Client: The target is a Cupin 2 conserved barrel domain protein from Fusobacteriales: MVIKSEKAEKMVSEKPRGGKGIIINNRYLDSHELDNNLQGFYVNELEPSGEIGYHMHEGEEEIYYVLEGNGIILDNGKEVPIEKGDVIYTKSGESHGMINTGKEPLKFIGFIVKK

The starting binder is a nanobody: AVQLQASGGGFVQPGGSLRLSCAASGFPFSRFAMGWFRQAPGKEREFVSAIDSDGGSTYYADSVKGRFTISRDNSKNTVYLQMNSLRAEDTATYYCARKFTSNEEYIGSAEIYTVWGQGTQVTVSS

This is the structural model for those sequences.
Amino acid sequence: MVIKSEKAEKMVSEKPRGGKGIIINNRYLDSHELDNNLQGFYVNELEPSGEIGYHMHEGEEEIYYVLEGNGIILDNGKEVPIEKGDVIYTKSGESHGMINTGKEPLKFIGFIVKK
Amino acid sequence: AVQLQASGGGFVQPGGSLRLSCAASGFPFSRFAMGWFRQAPGKEREFVSAIDSDGGSTYYADSVKGRFTISRDNSKNTVYLQMNSLRAEDTATYYCARKFTSNEEYIGSAEIYTVWGQGTQVTVSS
């Protein structure tokens, strides 16, 4: 099955996870369409100076893959710069937050796997 | 270079007062929440107080409520901690810190604070 990009559901939110600014989540898959532990698959765009607030994942894991732009992840209390090609893996019981430090949208794939 | 410099510590008798200052440089200070933490010898660093970026919301550990007041002056890039009715258990090194993201979760957890000052010693003894 091929899911064309124009069929992705565009979701716009402010202050994601209590952070700052606007995030666009383009949802290709969600848990209602899947017969497995994958909870969703997103292509996300975090605006310049935007933040995803620091939060913990419970009962699930999350993976980001950076497509474009620059930012900083707070990974379990450690600041780590991120750029195109980087993977961020957050296990159940772990926490992360993100800041877009660039002048362009920070674009990344995100997906969540239920434990 | 991002820097936080805490000052104003010293020796004081029980019941006395001190005012700590933390001067910030190298970042847009008015965009960030700030916090104070303290660490006594042989203990883990513990949360004391926090203030949001515009000064509208303040937070305090239960052990200092009603005795300590956090404030900020964004025109001077400075955060303050007024400490009144000091007790022996307030003896510690006091650190100011900059919070990473804007959200209120983890306000008392050191892991969301990513820039730290050198600290200033407060000693309360008779």

Where do they meet?

Consultant: Mainly through the binder's CDR3, which lies across target strands bearing I72, L74 and I99 and loops bearing G18 and Y54. The target's E51, E79 and K20 add charge to the site. Every structure and binding outcome here is an in silico prediction, not a measurement.

Client: The first round is N103K, in CDR3. What happens?

Consultant: Predicted affinity falls sharply. N103 fits against target G18 and G53, pairs backbone to backbone with G18, and hydrogen-bonds to the backbone of Y54. The lysine variant has no reliable pose. A long, charged side chain probably suits this close approach to the main chain less well than a compact amide.

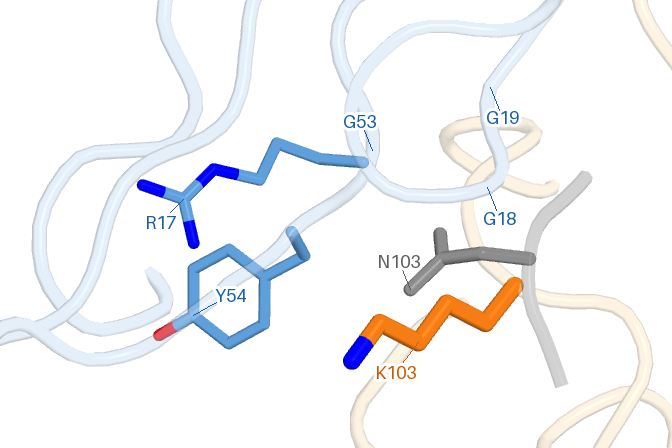
N103K near target G18, G53 and Y54, with the old side chain gray, the new one orange and target residues blue. The close-ups each come from a single predicted structure, whose polar contacts are dashed; only those that persist from model to model count as bonds in the text.

Client: What about I112L, further along CDR3?

Consultant: It underperforms in silico. I112 rests on target Y54 and L74, and with leucine the binder cannot be placed with confidence. Both side chains are hydrophobic and equal in size, so the position of the branch seems to matter.

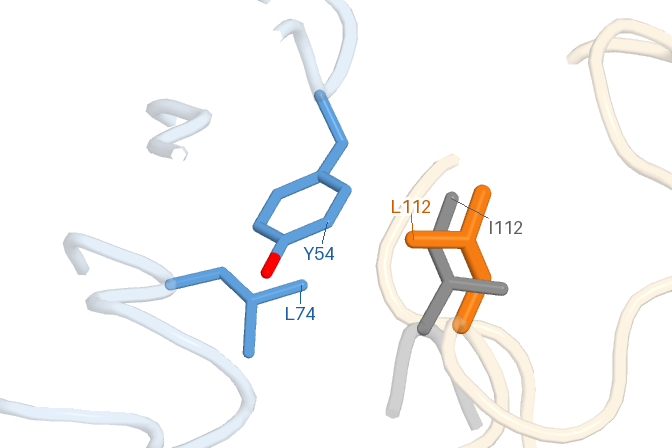
I112L beside target Y54 and L74.

Client: And Y106M, in the same loop?

Consultant: Computed binding goes down. The binder's Y106 lies against target Y54, while methionine leaves the pose uncertain. A flexible chain may be a poor substitute for a flat ring against another aromatic residue.

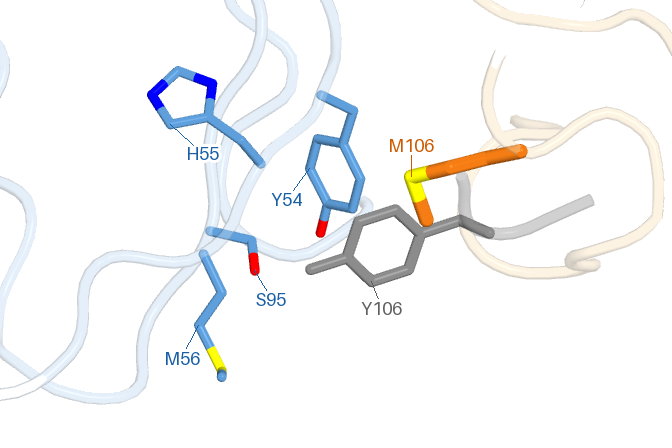
Y106M with target Y54, H55 and M56.

Client: How does F100I, also in CDR3, fare?

Consultant: Predicted affinity falls, so the starting design remains the current lead. F100 covers target I72, L74, E79 and I99. There is no dependable structure for the isoleucine variant, but the smaller side chain presumably cannot span this largely hydrophobic patch as well.

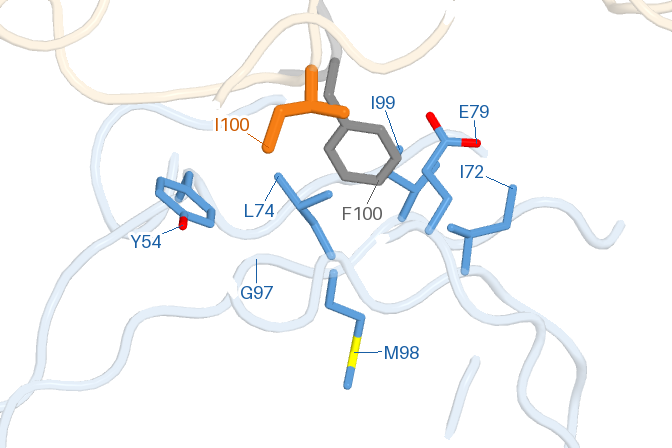
F100I among target I72, L74, E79 and I99.

Client: Moving to CDR1, what does R31I do?

Consultant: Predicted affinity rises, and this becomes the current lead. R31 puts a positive charge near target K20, whereas I31 touches target T101. The binder's F32 also gains contact with target I99, although N103 loses its packing against target G18 and G53, and T114 against L74. Relief of charge repulsion and the new nonpolar contacts may both contribute.

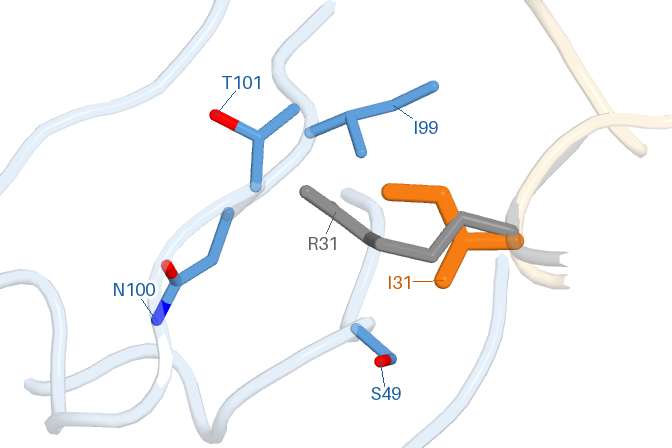
R31I near target I99 and T101, with the old binder laid onto the new pose.

Client: The next round pairs S102A with E111F in CDR3. What is the result?

Consultant: Computed binding is about the same, and neither mutation is kept. A102 retains the backbone hydrogen bond to target E51, loses the side-chain one, and touches K20 instead of G19. F111 still lies against target Y54 but gives up glutamate's hydrogen bond to it and the contact with G77. Elsewhere, the binder's F32 reaches target I72 and N103 engages target G18 more closely. Gains may offset losses, but the two mutations cannot be judged separately.

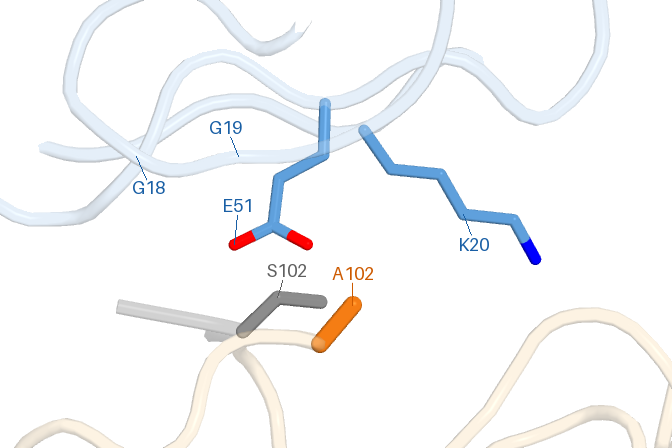
S102A with target G19, K20 and E51.

Client: What about T101L, in the binder's CDR3?

Consultant: It underperforms the current lead in silico. The threonine hydrogen-bonds to target E51 and the backbone of Y54. Leucine touches E51, Y54, L74 and G97 on the target but has no hydroxyl for those bonds. The binder's F100 also loses target G97 and M98, and F32 loses I99. Extra hydrophobic bulk apparently does not repay the lost polar bonds and disturbed neighbours.

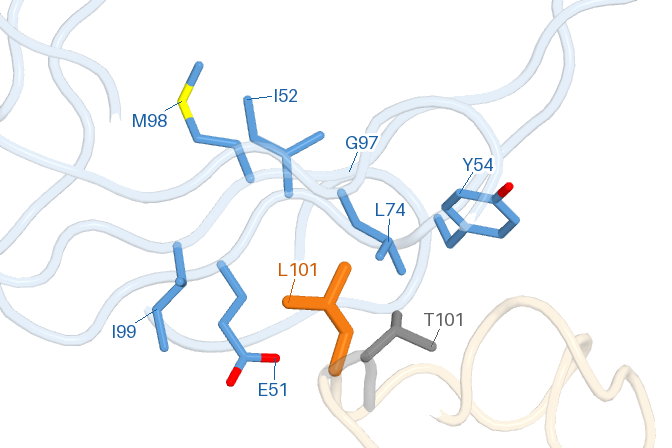
Binder T101L among target E51, Y54, L74 and G97.

Client: And D52I, in CDR2?

Consultant: Computed binding goes down steeply. D52 has no consistent contact with the target in the current lead, and the mutant has no trustworthy pose, so contacts do not explain this. The aspartate might support the binder's own loop shape.

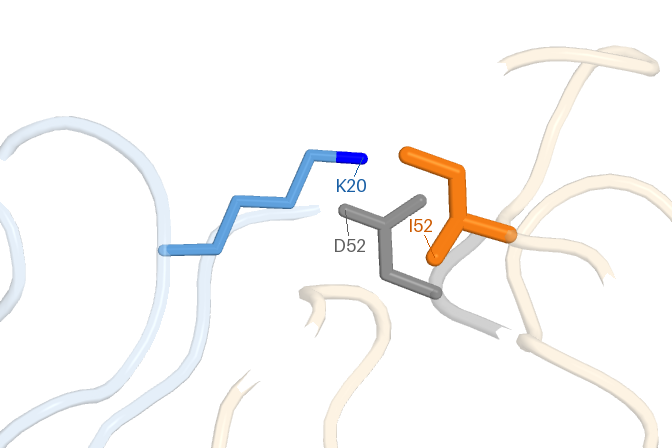
D52I shown with target K20.

Client: Next door is S53E. How does it compare?

Consultant: Predicted affinity falls. The binder's S53 only grazes target K20. Glutamate forms a salt bridge with that lysine but also comes near the negative charge of target E51, and the binder's E111 loses contact with target G77. The repulsion plausibly outweighs the bridge, since a new charge feels all its neighbours.

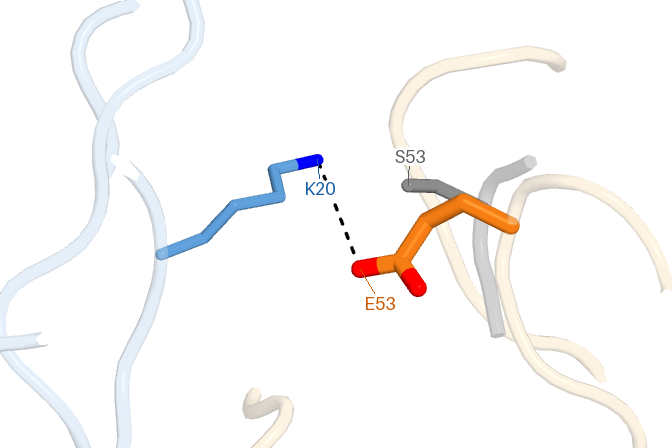
S53E beside target K20.

Client: What happens with S102F and Y106S together in CDR3?

Consultant: The pair underperforms by a wide margin in silico, with no reliable pose. In the current lead, S102 hydrogen-bonds to target E51 and touches G19, while Y106 meets target Y54. Phenylalanine may crowd a small polar site and serine may leave the aromatic contact unfilled. Either or both could be responsible.

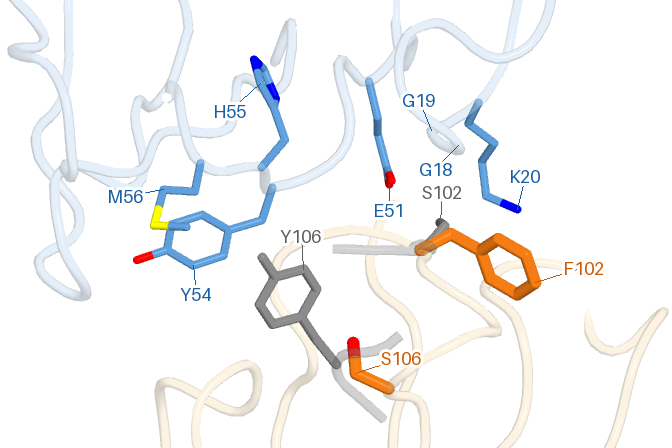
S102F and Y106S with target G19, E51 and Y54.

Client: And R98Y, at the start of CDR3?

Consultant: Computed binding goes down. R98 forms a salt bridge with target E79. Tyrosine still touches and hydrogen-bonds to E79, but it is neutral, which suggests that the charge pairing is valuable. The binder's E111 also loses contact with target G77.

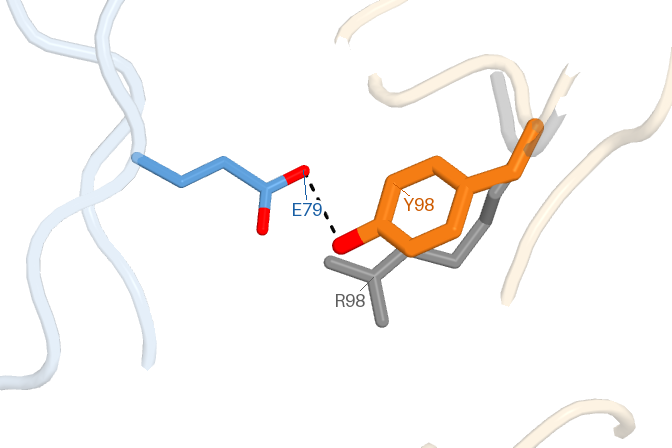
R98Y beside target E79.

Client: Back in CDR1, what does S30F do?

Consultant: It outperforms in silico and joins R31I in the current lead. S30 has no lasting target contact, and F30 only brushes target K20 and S49. The ring may cover a little surface at the rim, but such faint contacts do not really explain the gain.

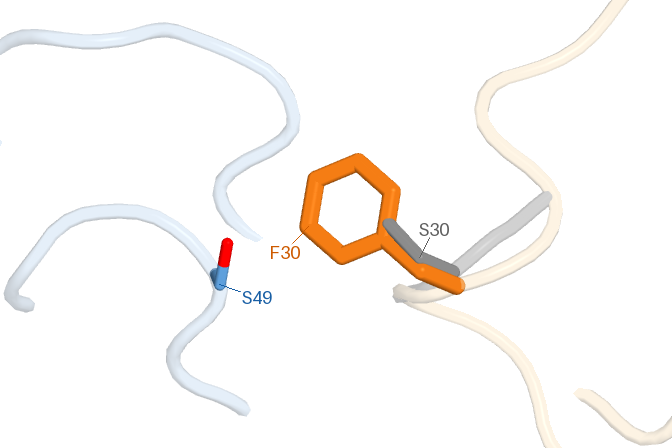
S30F near target S49.

Client: How about T114H, near the end of CDR3?

Consultant: Predicted affinity falls a long way. T114 sits against target E79 and hydrogen-bonds to it, while the histidine variant cannot be placed reliably. In this version of the loop, the larger ring may be hard to accommodate.

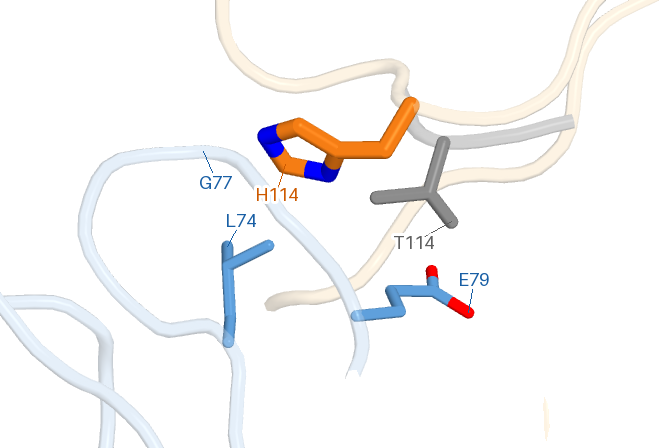
T114H with target L74, G77 and E79.

Client: And if F100L accompanies T114H?

Consultant: Computed binding again goes down heavily, and the pose is uncertain. Besides replacing the threonine that bonds to target E79, this removes the ring of F100, a residue that now contacts target I72, I73, L74, E79, G97, M98 and I99. Leucine here evidently does not rescue the histidine.

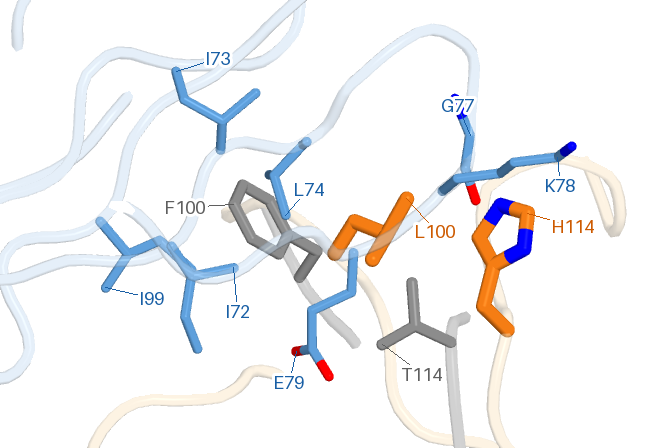
F100L and T114H with target I72, L74, E79 and I99.

Client: What does F100L do alone?

Consultant: It underperforms the current lead in silico, though less severely than the pair. L100 keeps target I72, L74 and I99 but loses I73, E79, G97 and M98. Among other shifts, the binder's D52 gains a salt bridge to target K20 and E111 loses its hydrogen bond to target Y54. As with isoleucine, an aliphatic side chain seems unable to replace the broad ring.

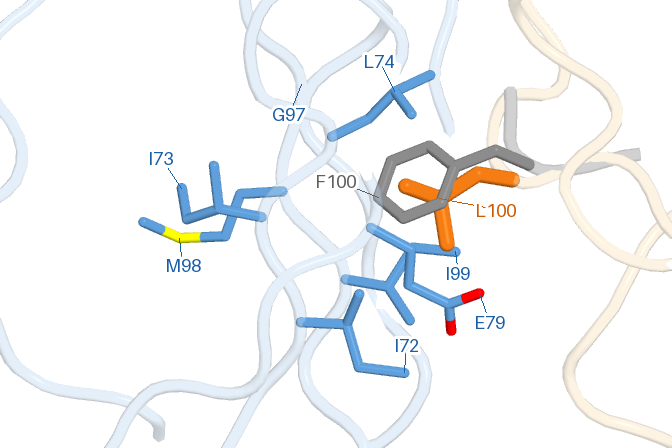
F100L among target I72, L74, G97, M98 and I99.

Client: What about K99L with T114H, both in CDR3?

Consultant: Predicted affinity rises, and both mutations are kept. Neither K99 nor L99 in the binder has a persistent target contact. H114 trades threonine's contacts with target E79 for contact with G77 and a hydrogen bond to its backbone. The binder's D52 and D54 gain salt bridges to target K20, N103 regains target G53, and E111 lets go of target Y54.

Since T114H alone does so poorly on the same lead, K99L changes its outcome, perhaps by altering how CDR3 sits. Without K99L alone for comparison, we cannot tell whether histidine helps or is merely tolerated.

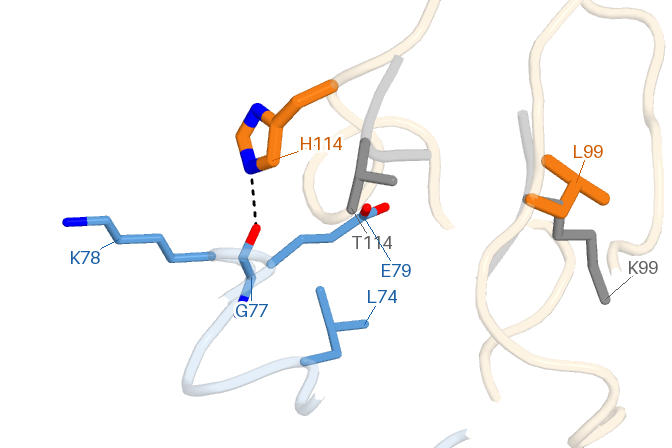
K99L and T114H with target L74, G77, K78 and E79.

Client: Which design is best overall?

Consultant: The one carrying S30F, R31I, K99L and T114H: AVQLQASGGGFVQPGGSLRLSCAASGFPFFIFAMGWFRQAPGKEREFVSAIDSDGGSTYYADSVKGRFTISRDNSKNTVYLQMNSLRAEDTATYYCARLFTSNEEYIGSAEIYHVWGQGTQVTVSS

It far outperforms the starting design in silico, and its predicted interface is moderately confident.

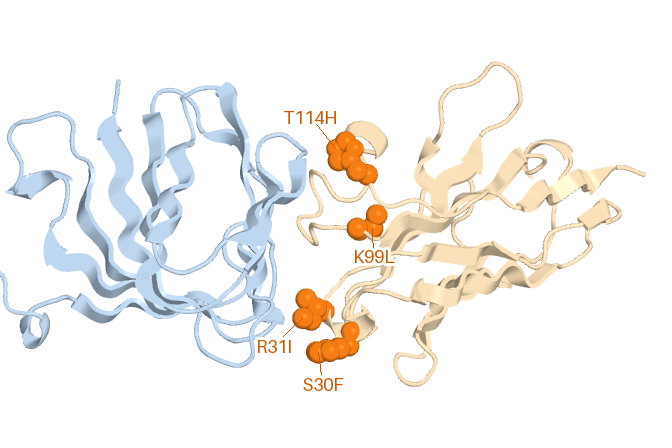
The whole final complex, with the target pale blue, the binder pale orange and the side chains that differ from the start as orange spheres.

Client: So what does this target want from a binder?

Consultant: The predictions favor a CDR3 with well-fitted hydrophobic side chains: aromatic F100 over target I72, L74 and I99, aromatic Y106 against target Y54, and beta-branched I112 against target Y54 and L74. They also favor small polar residues at binder positions 101 and 103 for hydrogen bonds to target E51 and the loop backbones, and a positive R98 facing target E79. Position 102 probably needs to stay small.

Around that core, they favor hydrophobic F30 and I31 in CDR1 and keeping D52, which ends up alongside D54 in pairing with target K20. They disfavor positive charge near target K20, negative charge near target E51, and aliphatic replacements for the interface rings. Histidine at binder position 114 is favored only alongside L99, so a residue that makes no steady target contact can still change the predicted worth of one that does.